The target was the REDY-like protein HapK from Mycobacteriaceae. Its binding site combined helices, β-strands and neighbouring loops, and offered both hydrophobic and charged side chains. The binder was a 124-residue nanobody (VHH).

Target sequence: MPISAVNTFRLRSGVTAEQFERFSADLDRPTCLAFDVVLGFEVYLVDGADGASEATGDVTGASADVVEIMTVSSWPEWERVRDSSPELKPVVQRFDELVEPGSVATLLTRKTTLPQEI

Starting binder sequence: QVQLVESGGGSVQAGGSLRLSCAASGSIRPSLRMAWFRQAPGKGREGVAVIGLDEKYLDAVKGRFTISQDNAKNTLYLQMNSLKPEDTAMYYCAAVNTGLFSTQTLEEGYYNYWGQGTQVTVSS

All structures and effects were predicted by computation, with nothing measured in the laboratory. Residues are numbered sequentially along each chain, not by an antibody scheme. Every replacement was made in the binder, on the best design so far, and target residues are identified as such.

## Round 1

G52K in CDR2 was combined with L100S and T103H in CDR3. G52 had no stable contact, and T103 only grazed target V92 and D96. L100 lay against target N7, F41, M70 and W75, with a backbone hydrogen bond to target W78.

The combination appeared highly detrimental to predicted binding and was dropped. No reliable pose was obtained. Serine probably left a hydrophobic recess unfilled, although the other replacements may have contributed.

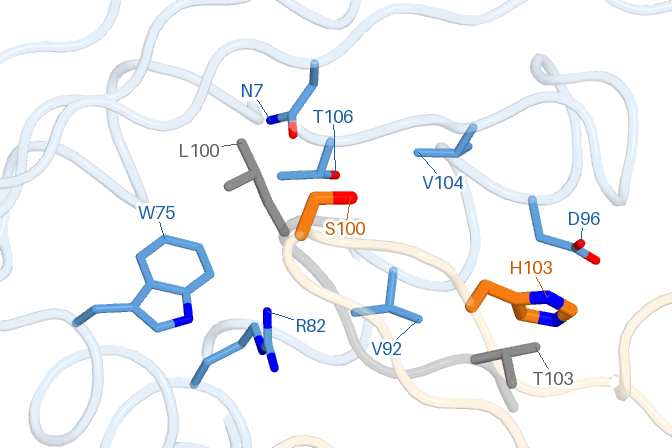
L100S and T103H near target N7, W75, V92 and D96, with old side chains in gray, new ones in orange and target residues in blue. In every panel, a dashed line is a polar contact in that particular model; the description keeps to bonds found in a majority of the models.

## Round 2

L100T was paired with N112T in CDR3. L100 occupied the recess around target M70, whereas N112 had no persistent contact.

In this variant, the predicted interaction was weakened, and the starting design was kept. The binder could not be placed with confidence. Threonine, shorter and more polar than leucine, may have suited the recess poorly.

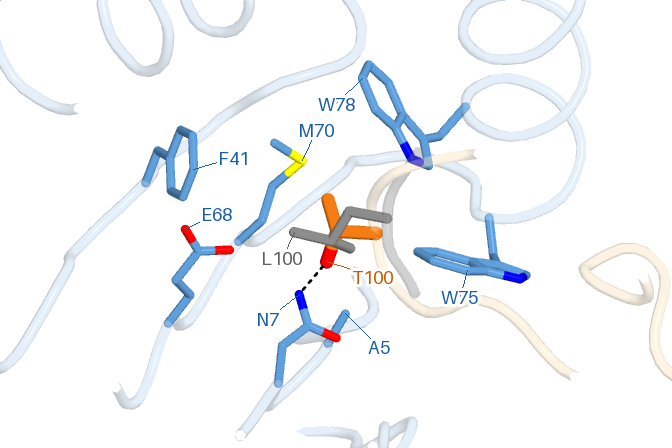
L100T with target N7, F41, M70, W75 and W78.

## Round 3

P30G in CDR1 was paired with G99S in CDR3. P30 rested on target E79, and G99 lay at the margin of target R82 and T106.

Relative to the starting design, the variant showed a loss of predicted affinity and was discarded. With no dependable pose, contacts offered no explanation. Either replacement could have altered loop shape, since glycine is unusually flexible and proline unusually rigid.

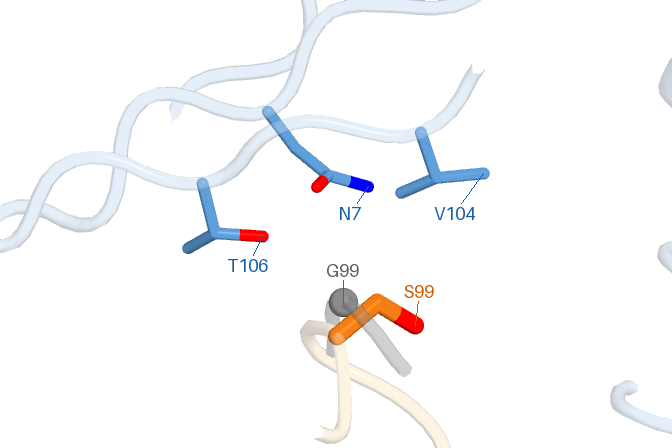
G99S with target N7, V104 and T106.

## Round 4

T98L, L100I and Y110N were introduced in CDR3. T98 had no stable contact, L100 sat in the recess, and Y110 lay against target P101.

The binder bearing them was predicted to outperform the starting design, and all were carried forward. L98 met target R82. I100 contacted target A5, N7 and M70 and kept the backbone bond to target W78, while target F41 now touched binder F101 instead. N110 stayed on target P101 and hydrogen-bonded to the backbone of target G102.

The new CDR3 contacts apparently outweighed the loss of binder P30's contact with target E79 and binder R33's salt bridge to target D83. R33 also no longer approached the like-charged target R82. No single replacement could be credited.

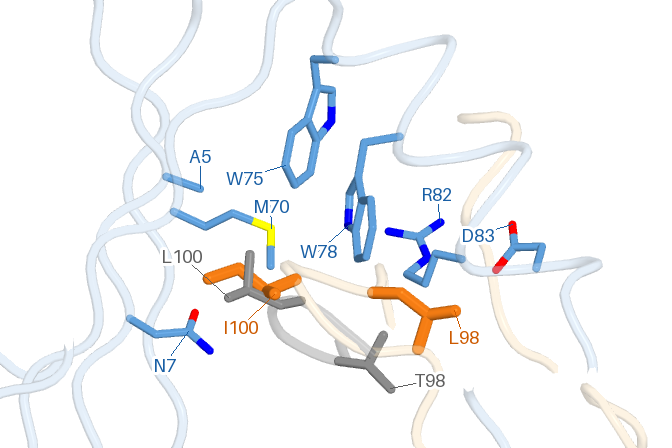
L100I and T98L with target A5, N7, M70, W78 and R82.

## Round 5

I100A and Q104L were made in CDR3. I100 contacted target A5, N7 and M70, and Q104 formed a backbone hydrogen bond with target D96.

The pair appeared strongly detrimental to modelled binding and was not retained. No trustworthy pose emerged. Alanine is nonpolar but very small, so the recess may have needed bulk as well as hydrophobicity, though Q104L was not tested separately.

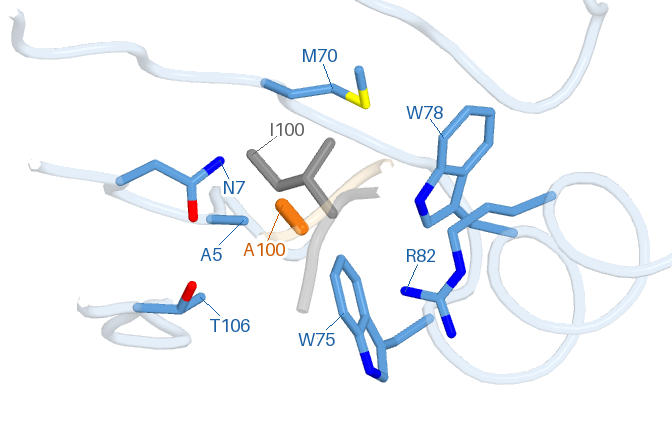
I100A with target A5, N7, M70 and W78.

## Round 6

S102G was made alone in CDR3, where the serine now lay against target R82.

In the S102G variant, the predicted interaction was strengthened, and the replacement was kept. Binder G102 only brushed target R82 and V92, so added contact did not explain the gain. Removing the side chain may have relieved crowding or allowed a more favorable backbone turn.

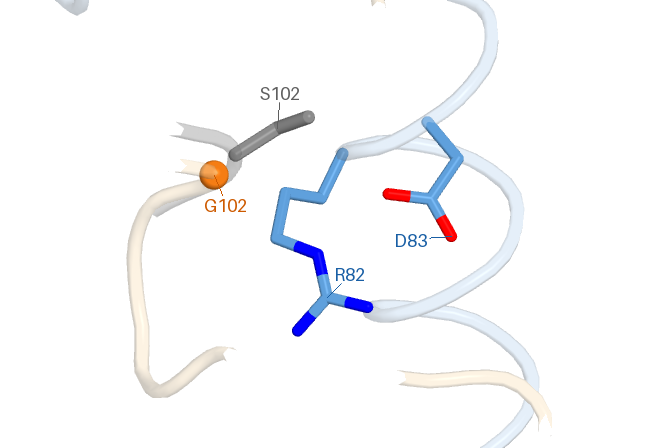
S102G with target R82 and D83.

## Round 7

D54N in CDR2 was combined with G99N and F101W in CDR3. D54 lay against target K89, G99 made a backbone hydrogen bond to target R82, and F101 sat among target D28, C32, F41, V91 and F95.

Compared with the best design so far, the variant showed a large loss of predicted affinity and was set aside. N54 bonded to the backbone of target K89, and N99 added contact with target T106. W101 left target D28 and F41 and reached target W78, R82, L88 and V92. Hydrogen bonds from binder I100 to target W78 and from binder T103 to target D96 disappeared, suggesting that the larger side chains displaced the loop.

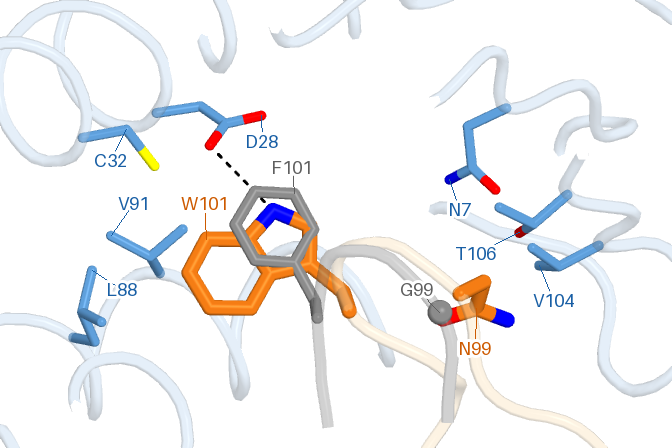
F101W and G99N with target D28, C32, L88, V91 and T106.

## Round 8

D54W in CDR2 was paired with E107I in CDR3. D54 contacted target K89, and E107 formed a salt bridge with target R12.

The binder bearing both was predicted to fall far short of the best design so far and was dropped. Its pose was uncertain. Each replacement put a hydrophobic group in place of an acid facing a basic target residue, which plausibly cost electrostatic attraction.

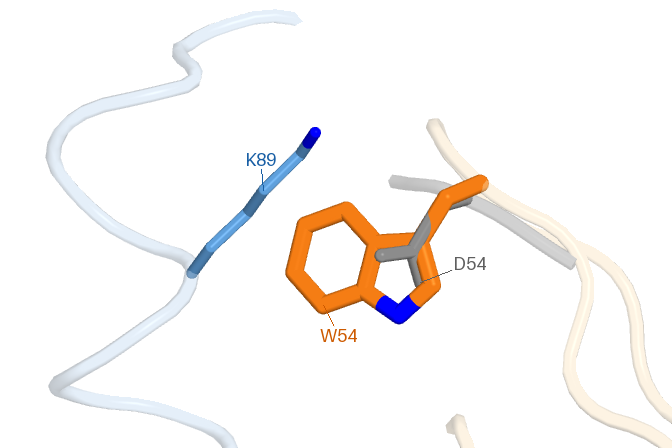
D54W with target K89, the variant laid onto the earlier design's pose.

## Round 9

L98W, T103Y and T105H were introduced in CDR3. L98 rested on target R82, T103 hydrogen-bonded to target D96, and T105 lay against the same aspartate.

The set appeared highly detrimental to predicted binding and was discarded. No reliable complex was modelled. The larger aromatic rings may have crowded the target's helices or disrupted hydrogen bonding at target D96.

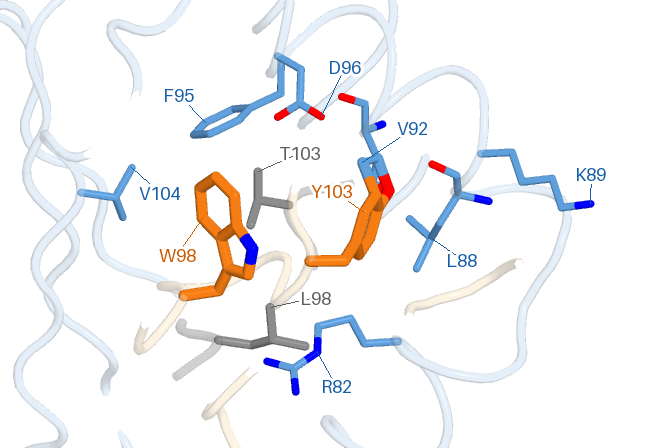
L98W and T103Y with target R82, V92, F95 and D96.

## Round 10

F101Y and N110W were made in CDR3. F101 occupied the pocket lined by target D28, C32, F41, V91 and F95. N110 touched target P101 and bonded to the backbone of target G102.

In this variant, the computed interaction was strengthened, and both replacements were carried forward. Y101 hydrogen-bonded to target D28 and E68 while staying against target V91 and F95. W110 spread across target F95, D96, V99, P101 and V104, and binder T105 lost contact with target D96. The tyrosine hydroxyl probably satisfied acids within an otherwise hydrophobic pocket, while the indole covered a broad, largely nonpolar patch.

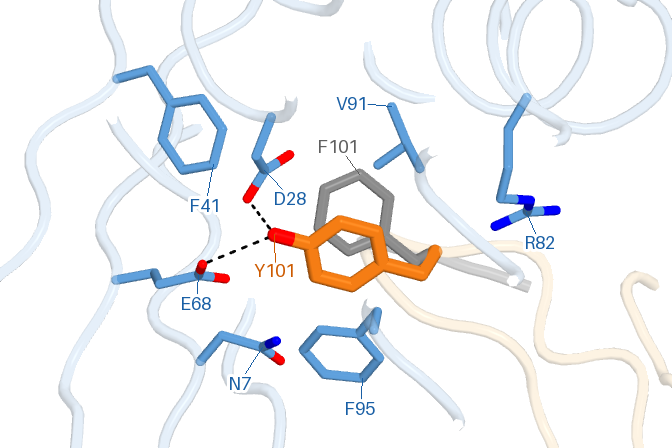
F101Y with target D28, E68, V91 and F95.

## Round 11

I100S was paired with the reversion Y101F. I100 filled the recess at target A5, N7 and M70, and Y101 bonded to target D28 and E68.

Against the best design so far, the variant showed a large drop in expected affinity and was not kept. S100 hydrogen-bonded to target N7 and retained the backbone bond to target W78, but left target A5 and M70. F101 contacted only target F95. The new bond apparently could not offset the lost packing and the missing hydroxyl at binder position 101.

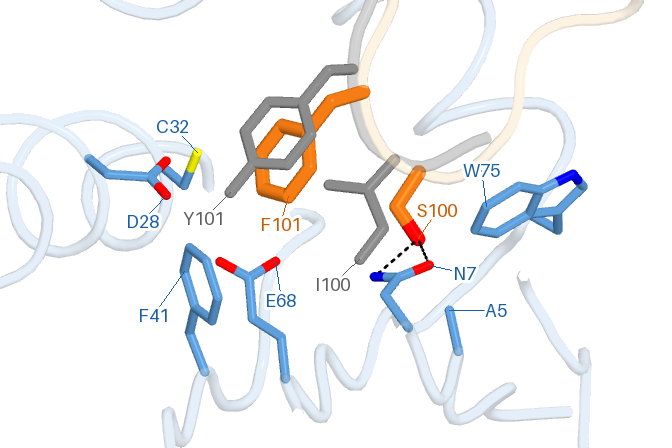
Y101F and I100S with target A5, N7, D28 and E68.

## Round 12

L53I in CDR2 was paired with G102L in CDR3. L53 lay along target D83, S84, S85, L88 and K89, while binder G102 skimmed target R82 and V92.

The binder bearing this pair was predicted to underperform the best design so far and was dropped. I53 retained only target D83 and K89, and L102 pressed against target R82. Binder L98 moved from target R82 to target W75 and T106, and binder Y101 lost target E68, although binder R33 regained its salt bridge to target D83. A side chain at binder position 102 may have shifted the loop, consistent with round 6, but isoleucine's reduced coverage could also have mattered.

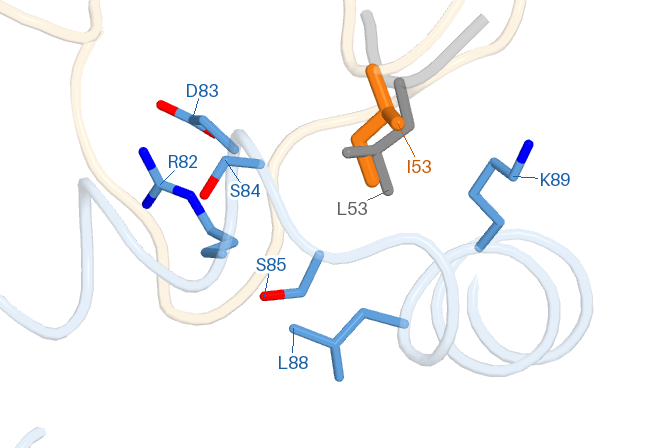
L53I with target D83, S84, S85, L88 and K89.

## Round 13

P30G was made alone in CDR1, where the proline no longer had a stable contact.

It appeared inconsequential for predicted binding and was not adopted. G30 grazed target E79, and binder S31 lost its hydrogen bond to that residue, suggesting that this edge contributed little. The result cast suspicion on G99S in round 3, although the background had since changed.

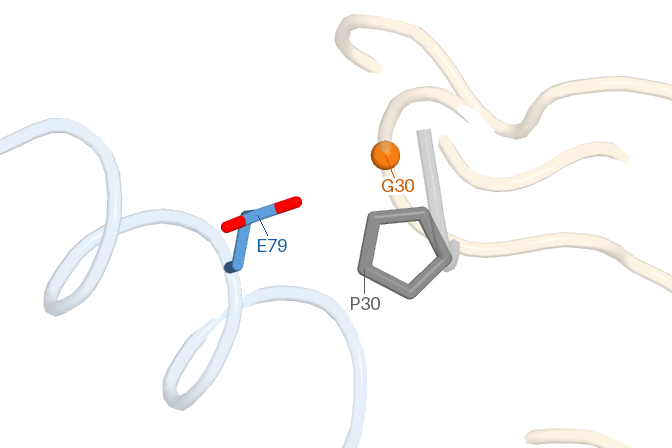
P30G with target E79, the old binder laid onto the new pose.

## Round 14

W110Y was made alone in CDR3. The tryptophan covered target F95, D96, V99, P101 and V104.

In the W110Y variant, the predicted interaction was greatly weakened, so tryptophan was retained. Y110 reached only target P101, while binder T103 gained packing against target D96. This isolated replacement indicated that an aromatic ring alone was insufficient, probably because only the larger indole spanned the patch.

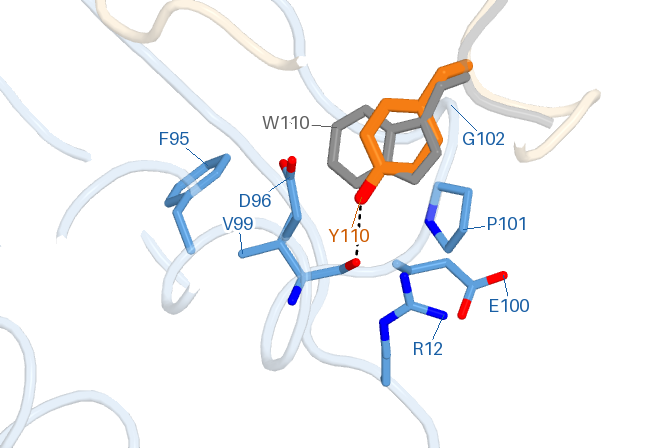
W110Y with target F95, D96, V99 and P101.

## Round 15

L32I in CDR1 was combined with V96L and N97I in CDR3. None of the original residues touched the target consistently.

Compared with the best design so far, the variant showed a gain in predicted affinity, and all three were kept. The new residues also lacked stable target contacts. Binder T103 gained packing against target D96, whereas binder S31 lost its bond to target E79 and binder L53 left target L88. These shifts did not readily explain the gain, which may have come from better internal support of the loops.

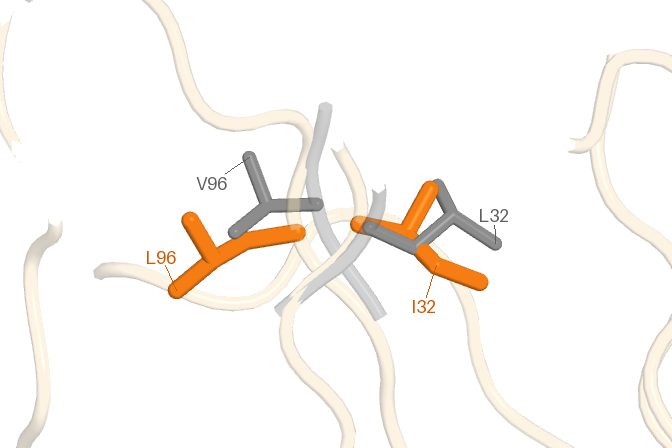
L32I and V96L, with no target residue close enough to be drawn.

## Round 16

L53I and D54N in CDR2 were combined with I100P in CDR3. L53 contacted target D83, S84, S85 and K89, D54 now formed a salt bridge with target K89, and I100 occupied the recess.

The binder bearing them was predicted to perform far below the best design so far and was discarded. I53 left target S84 and S85, N54 scarcely reached target K89, and P100 lost target A5 while keeping the backbone bond to target W78. Binder Q104 also lost its bond to target D96. Polar contacts gained by binder S31, R33 and G109 apparently did not compensate for reduced packing and the lost charge pair.

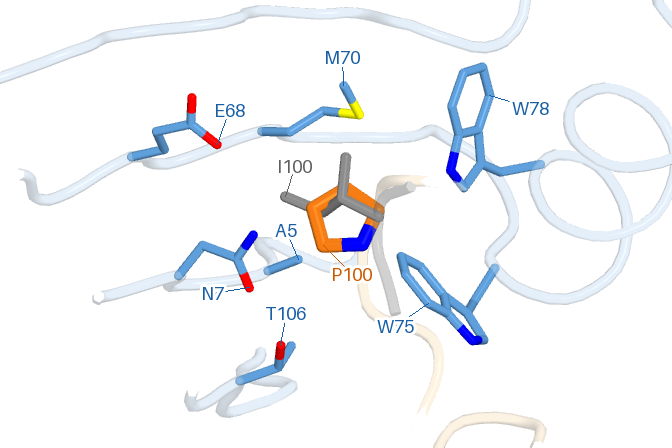
I100P with target A5, N7, M70 and W78.

## Round 17

L98Q, G99D and G109E were introduced in CDR3. L98 rested on target R82, G99 bonded to it through the backbone, and G109 lightly touched target P101 and G102.

The combination appeared strongly detrimental to computed binding and was not retained. Q98 largely withdrew from target R82, D99 kept the backbone bond and met target V104, and E109 remained peripheral. Binder T103 and Q104 lost their hydrogen bonds to target D96, and binder E107 came close to that like-charged residue. Added negative charge and a disturbed loop were plausible causes.

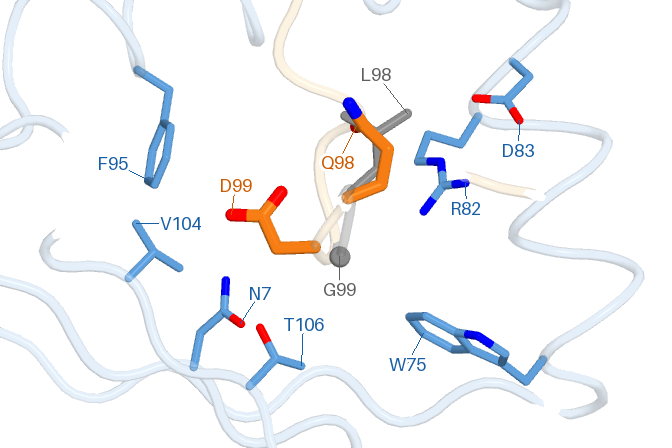
G99D and L98Q with target R82, D83 and V104.

## Round 18

I100R was paired with Y101F. I100 contacted target A5, N7 and M70, and Y101 hydrogen-bonded to target D28 and E68.

In this variant, the predicted interaction was weakened, and the pair was dropped. R100 formed salt bridges with target D28 and E68 and lay against target F41, M70 and W75. F101 settled among target N7, F9, E68, F95 and V104, and binder W110 lost target D96. Arginine thus took over the tyrosine's acidic partners, but the cost of burying a charge may have outweighed the benefit.

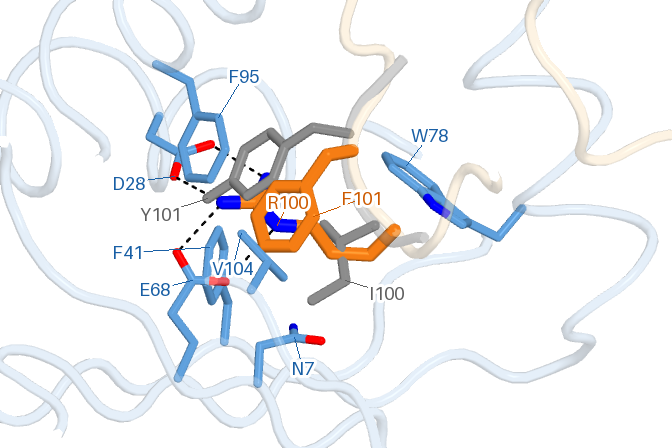
I100R and Y101F with target N7, D28, F41, E68 and F95.

## Final design and target preferences

The best design overall came from round 15 and carried L32I, V96L, N97I, T98L, L100I, F101Y, S102G and Y110W. Its interface was modelled with confidence, and its predicted binding was far better than that of the starting design.

Final binder sequence: QVQLVESGGGSVQAGGSLRLSCAASGSIRPSIRMAWFRQAPGKGREGVAVIGLDEKYLDAVKGRFTISQDNAKNTLYLQMNSLKPEDTAMYYCAALILGIYGTQTLEEGWYNYWGQGTQVTVSS

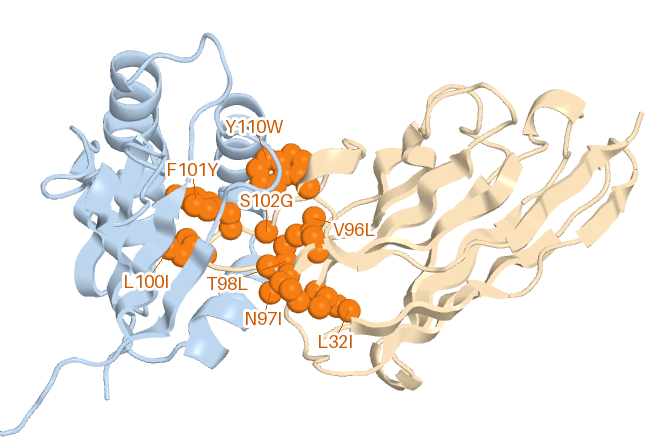
The final complex, with the target in pale blue, the binder in pale orange and side chains that differ from the start as orange spheres.

The predictions favored an interface carried mainly by CDR3. Single replacements supported tryptophan at binder position 110, over the patch around target V99, P101 and V104, and glycine at binder position 102, beside target R82. Combined replacements pointed to a bulky aliphatic residue such as isoleucine at binder position 100, against target A5, N7 and M70, and tyrosine at 101, offering a hydroxyl to target D28 and E68 and a ring to target V91 and F95.

Around this core, the favored design placed binder L98 and G99 at target R82, T103 and Q104 at target D96, and L53 along target D83 to S85. Binder acids D54 and E107 paired with target K89 and R12, respectively, and aliphatic residues at binder positions 32, 96 and 97 may have helped indirectly.

The clearest change to avoid was shrinking binder W110 to tyrosine. With less certainty, because they were tested in combination, the predictions also disfavored small, polar or charged residues at binder position 100, tryptophan at 101, side chains at 99, bulk at 102 or 103, and removal of the acids facing target K89 and R12.